Our target is a response regulator receiver protein from Roseiflexus. The site is a patch where helices, loops and a strand meet, offering nonpolar side chains, exposed backbone and acidic residues.

Here is the target sequence: MTPHILIVEDSRTQALRFQLELQRCGARVDIARDGIQGWECARALRPTAIVLDIDLPGIDGYTLCQRLKQEPATSAVPIIMLTHREDARSAQTGLEAGADDYIPKDEFAEQNLIESLRALGVLTQT

And here is our starting design, an 89-residue minibinder: MSDSDKKAIISFLFALRREERIYKDEEDREQLEKMAEILLSFLNDEIDVPEAIKEAGELIKEVKNEKIKEFFNEIYEFLVKVLEKELSQ

Backbone model:
Amino acid sequence: MTPHILIVEDSRTQALRFQLELQRCGARVDIARDGIQGWECARALRPTAIVLDIDLPGIDGYTLCQRLKQEPATSAVPIIMLTHREDARSAQTGLEAGADDYIPKDEFAEQNLIESLRALGVLTQT
Amino acid sequence: MSDSDKKAIISFLFALRREERIYKDEEDREQLEKMAEILLSFLNDEIDVPEAIKEAGELIKEVKNEKIKEFFNEIYEFLVKVLEKELSQ
């Protein structure tokens, strides 16, 4: 089965950055540009994983993660937070919201995202 | 505890959560949950690092799954390093 990844990210540049890398790994990618669209898309598409920015217009990423984990249709879907927030408190808040990983948007973010998705069984090892 | 040490603990907690998705055996999952509880208690200042080391060490003695034991030993070694930094100051 082709992995289907939903990216929830309001920045066009950031969304494209990660979309291209995931497509190179053989994934189908859809993009939602705010938290409300992210919620609607996750439920409609039932993706194999969600990559979620925290700083979103509408519903913020922590709130979106919590709702998705509480919703039976999406509660089993792995959610990786991808964010400019690099402090311990922000990462702990992501853990408490139910995220399956938390990745800073630094120069290694693309590789770290791929490795996280492989560890979660979403992408195949190569 | 430094911001760097807190981030490392949180990274271990995320890794424990991912491991729980992989293992089907109830005992394996229960042991992963117990280690997560130890680390969370330490992160929240509910126990200190000597107590975290003691509890992790006792849990490791009960672990039969070799991959889980290996992972728990990594966590244990990290906690020992945190203690060593505190004692050297």

Every structure and binding effect I describe is computed, not measured.

The binder works mostly through its first helix. At one end, its D3, K6, K7 and I10 gather around target A88. In the middle, its L13, F14 and R17 meet target L95. Further along, its R18 and R21 form salt bridges with target D101 and D100, respectively. From the second helix, binder L43 and N44 reach target Q92. All changes are in the binder, and each mutant is built on the best design so far.

We begin with D3W, I10L and L43T, which the model says greatly weaken the interface. Originally, D3 hydrogen-bonds to the backbone of target A88, I10 rests against target A88, A91 and Q92, and L43 also touches Q92. The mutant cannot be placed reliably on the target, and we can't single out a cause.

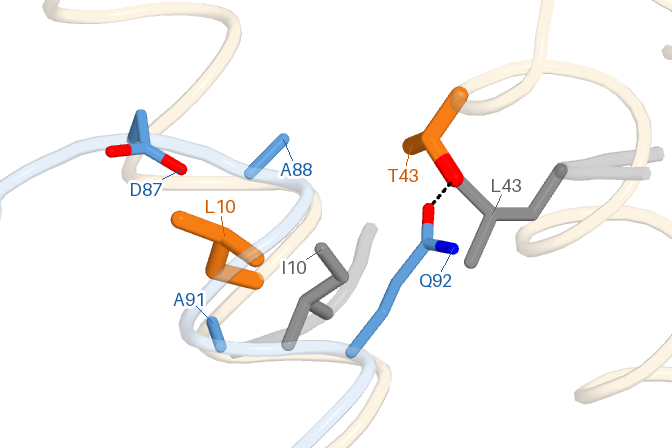
I10L and L43T are shown near target D87, A88, A91 and Q92, with old side chains gray, new ones orange and target residues blue. In every panel, a dashed line is a polar contact in that particular model; only those that persist from model to model count as bonds in the text.

For K7R alone, predicted affinity falls far below that of the starting design. K7 lies against target D87 and A88 and hydrogen-bonds to the backbone of E86. Arginine keeps the charge, yet no convincing complex emerges. Perhaps its broad guanidinium group fits this spot poorly.

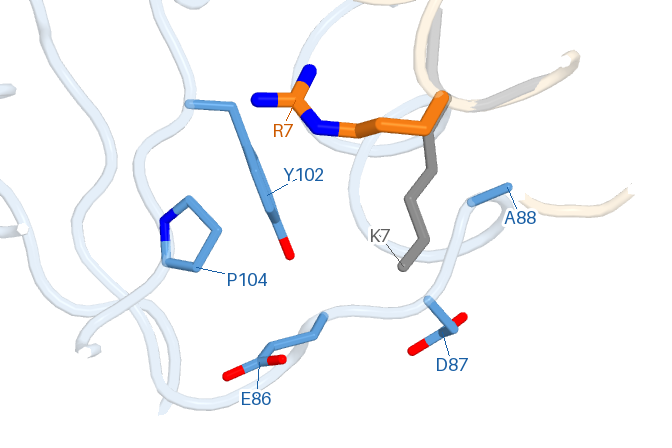
K7R is overlaid on the earlier pose, beside target E86, D87 and A88.

After K6Y, I10F and L43A, the binder likely binds much more loosely. K6 and I10 both lean on target A88, and L43 on target Q92. Aromatic rings may crowd the first helix's approach, while alanine may fall short of Q92, but there is no trustworthy arrangement to check that against.

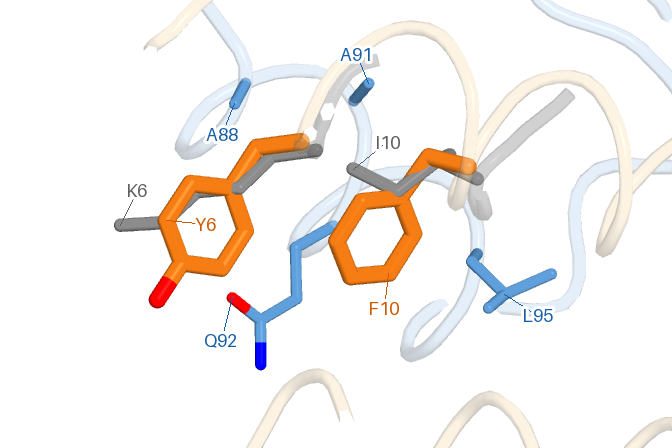
I10F and K6Y appear with target A88, A91, Q92 and L95.

Now take R18N, R21Q and N44L: this mutant is predicted to bind far less strongly than the start. Neutral amides cannot make the arginines' salt bridges to target D101 and D100, and leucine's side chain cannot hydrogen-bond to target Q92. Any of these losses could matter, and the mutant's position is uncertain.

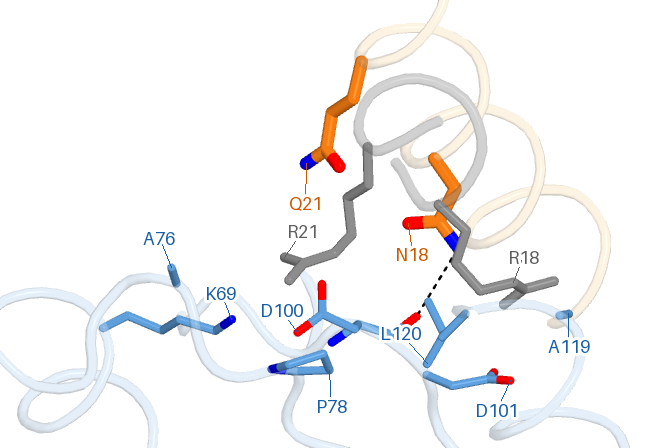
R18N and R21Q are shown with target P78, D100, D101 and L120.

The mutant with K7L, R17K and E37D is expected to bind about as tightly as the start. L7 loses the hydrogen bond to target E86 but still touches A88. R17 bonds to the target backbone at L95 and A99, whereas K17 uses G98 and A99, so lysine may be doing a similar job. Binder position 37, on the second helix, has no lasting contact either way. We keep the starting design.

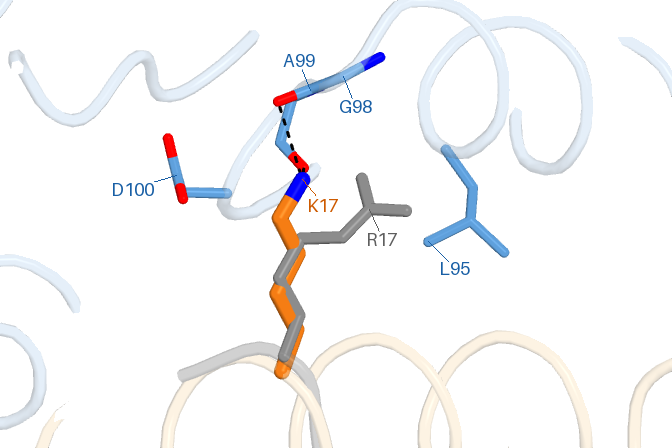
R17K is shown beside target L95, G98, A99 and D100.

With R18K, the model says the interface strengthens. Lysine keeps the salt bridge to target D101 and the contact with L120, though it no longer packs against D101 here. Its smaller charged tip may sit more comfortably, but the contacts alone don't explain the gain. We carry R18K forward.

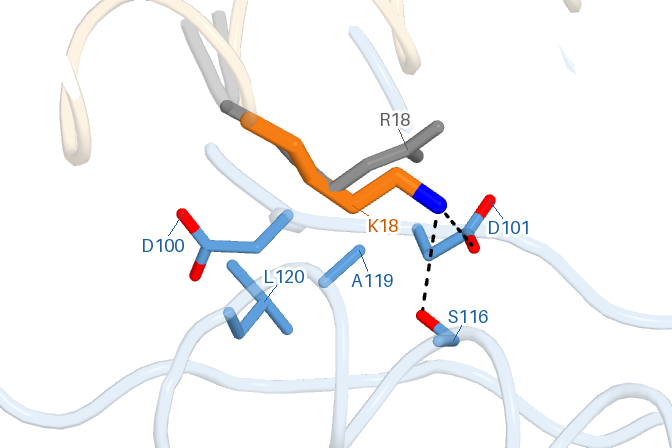
R18K appears among target D101, S116, A119 and L120.

For D3E, K6R and I75V, predicted affinity stays about level with the best design so far. E3 preserves the hydrogen bond to the backbone of target A88, while R6 only grazes that alanine, suggesting that close packing from position 6 is dispensable. Binder position 75, on the fourth helix, has no steady contact before or after. We adopt none of these.

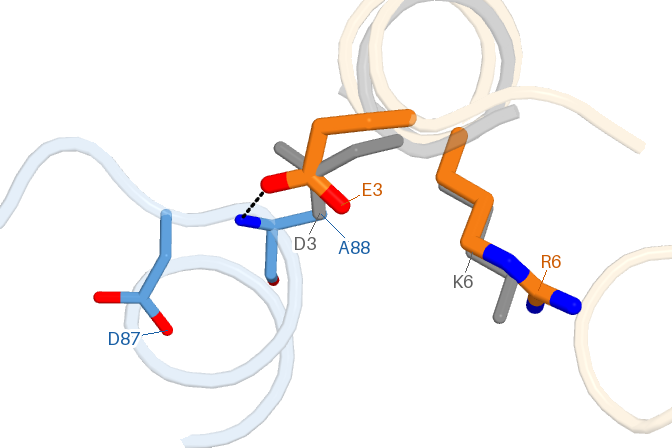
D3E and K6R are shown with target D87 and A88.

After R21H, the binder is predicted to bind more loosely. R21 forms a salt bridge with target D100, rests on P78 and hydrogen-bonds to the backbone of A76, despite the like charge of target K69 nearby. Histidine instead hydrogen-bonds to D100 and touches target L120. Binder K18 gains packing on target D101, but D3 and K6 lose hold of target A88, so the shorter side chain may shift the whole helix.

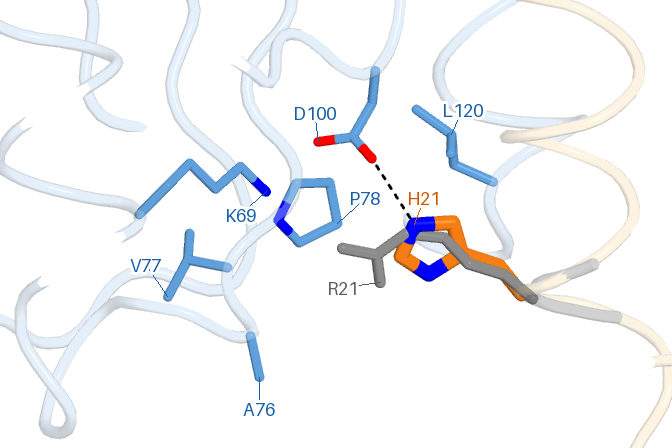
R21H appears with target K69, A76, P78, D100 and L120.

Next consider L43F, which is computed to bind far less strongly than the best design so far. Phenylalanine still lies against target Q92, but binder D3 and I10 both lose their contacts with target A88. I infer that extra bulk on the second helix nudges the first out of place.

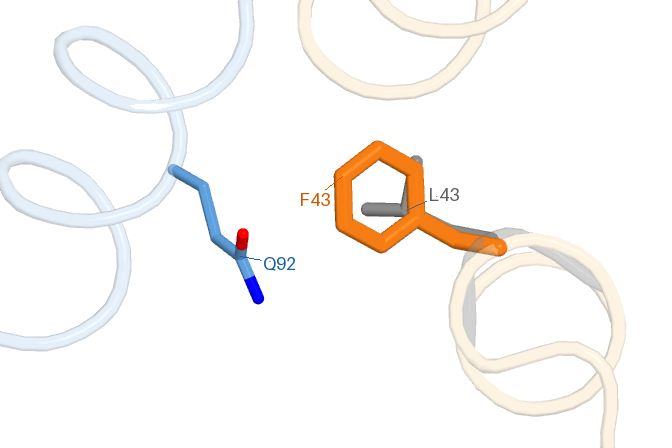
L43F is shown next to target Q92.

The mutant carrying K7M, F14Y and K18N is expected to bind much less tightly. M7 gives up the bond to target E86 and adds packing on A91. Y14 keeps the ring's contacts and adds hydrogen bonds to the target backbone at A91 and L95. Meanwhile, N18 loses the salt bridge to target D101, and binder D3 loses its bond to A88. The missing charge is a plausible cause, though it isn't isolated. New hydrogen bonds don't guarantee a better design.

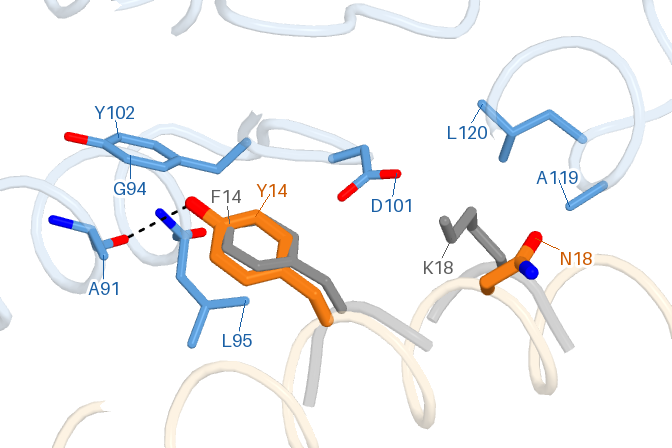
F14Y and K18N appear with target A91, L95, D101 and L120.

The model says F14N, K18L and R21F together weaken the interface severely. F14 normally spreads across target L95 and the stretch from A99 to Y102, while K18 and R21 pair with the target's aspartates. This mutant removes that ring and both charges, which may be why it finds no well-defined seat.

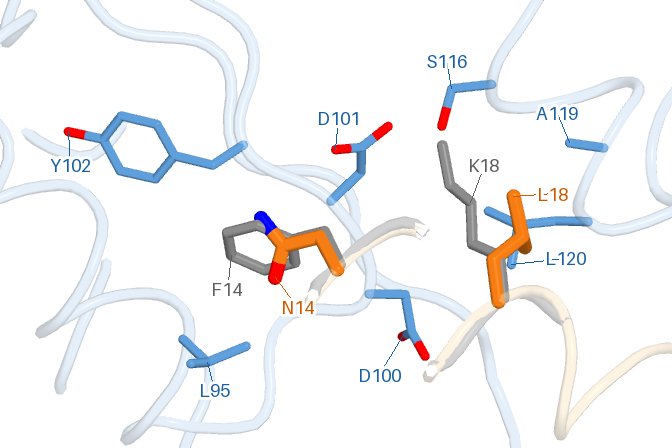
F14N and K18L are overlaid on the earlier pose, near target L95, D101, Y102 and L120.

For D3F, I10M and K18L, predicted affinity drops steeply, and the model can't say with confidence where the binder sits. Leucine cannot replace K18's salt bridge to target D101, and the other changes alter side chains that meet target A88. Either end of the helix could be responsible.

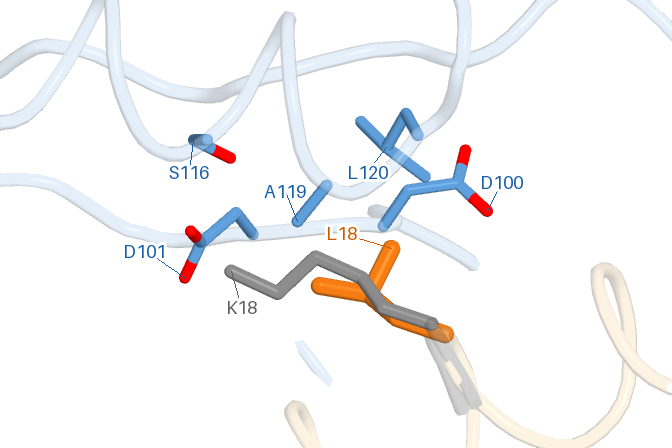
K18L is overlaid on the earlier pose, beside target D101, S116 and L120.

After I10Y, L13Y and R17H, the binder likely binds far more loosely. I10 and L13 fit against the target helix bearing A91 and L95, and R17 reaches the target backbone. The tyrosines may be too large and histidine too short, although without a dependable complex that remains a guess.

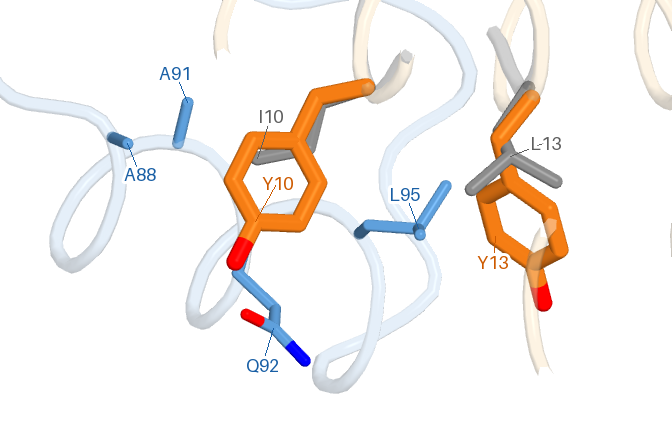
I10Y and L13Y are overlaid on the earlier pose, with target A88, A91, Q92 and L95.

Turn to D3E, K7A and I22L, a mutant computed to bind less strongly than the best design so far. A7 loses the bond to target E86 and, like E3, merely brushes target A88. Binder K6 also loses its packing there, while position 22 only skims target A119, before and after. Since D3E is tolerated in an earlier mutant, I suspect the shortened side chain at position 7.

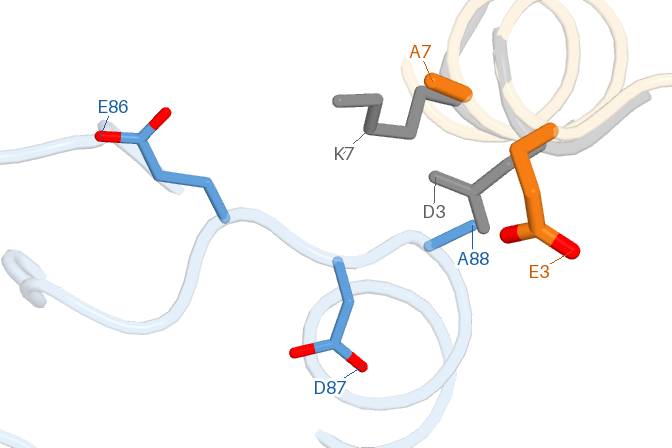
K7A and D3E are shown with target E86, D87 and A88.

The mutant with K7L, E20K and E30R is expected to bind more tightly than the best design so far. L7 lacks lysine's bond to target E86 but keeps the packing on D87 and A88. Binder positions 20 and 30, on the first and second helices, make no persistent target contact in either form. Their charge reversals might suit this acidic site from a distance, but the contacts don't settle it, and no single change earns the credit. All three join R18K.

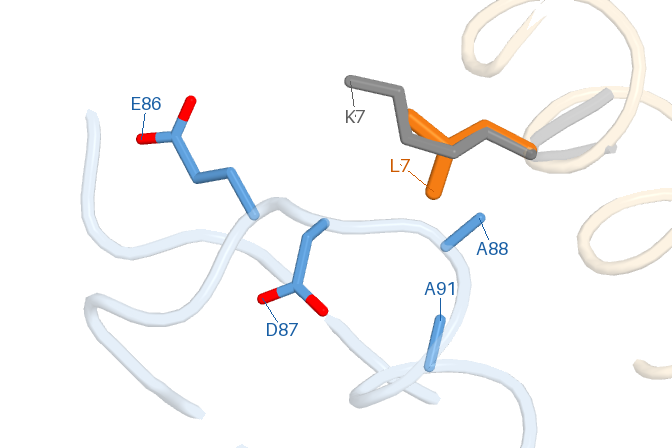
K7L appears beside target E86, D87, A88 and A91.

With L7N, the model says the interface weakens. Asparagine still touches target A88 and adds a hydrogen bond to its backbone, but loses the packing on D87. That packing may be worth more than a polar bond that must compete with water. We keep leucine.

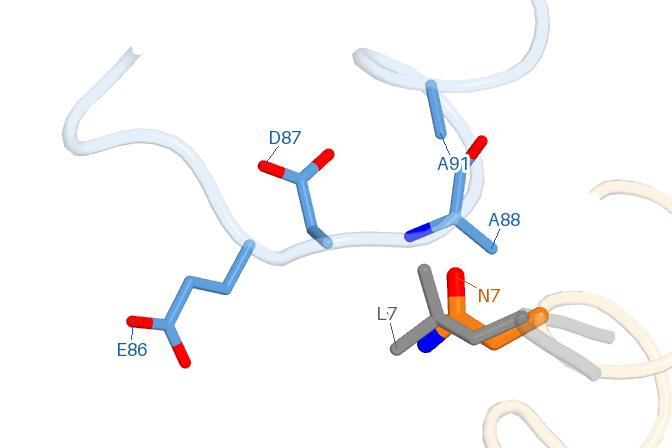
L7N is shown with target E86, D87, A88 and A91.

The best design overall therefore carries K7L, R18K, E20K and E30R. It is predicted to bind better than the start, with a confidently modelled interface in which K18 also hydrogen-bonds to target S116.

Here is its sequence: MSDSDKLAIISFLFALRKEKRIYKDEEDRRQLEKMAEILLSFLNDEIDVPEAIKEAGELIKEVKNEKIKEFFNEIYEFLVKVLEKELSQ

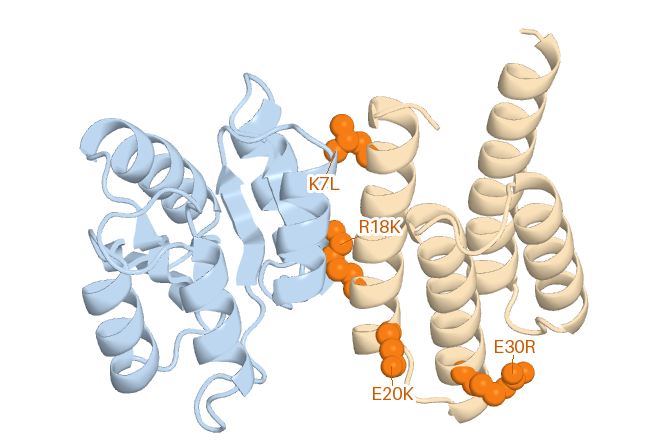
The whole final complex shows the target in pale blue and the binder in pale orange, with side chains that differ from the start as orange spheres.

So what does this target want? The predictions favor a helix with a snug nonpolar middle: binder I10 against target A88, A91 and Q92, L13 against L95, and the F14 ring reaching from L95 to Y102. Those positions are only changed in combination, so their individual roles are inferred. Beside them, a long basic side chain at binder position 17, arginine or apparently lysine, bonds to the target backbone.

Facing the target's aspartates, the predictions favor positive charge, with lysine at binder position 18 and arginine at 21. At the other end, they favor an acidic residue at 3 and leucine or lysine at 7, lying along target D87 and A88.

They argue against arginine or asparagine at 7, and probably alanine, against giving up either salt bridge, and against aromatic bulk at 43 and probably at 10 and 13. And whenever you make a change, check the whole helix, because the contacts you lose may lie far from the residue you touched.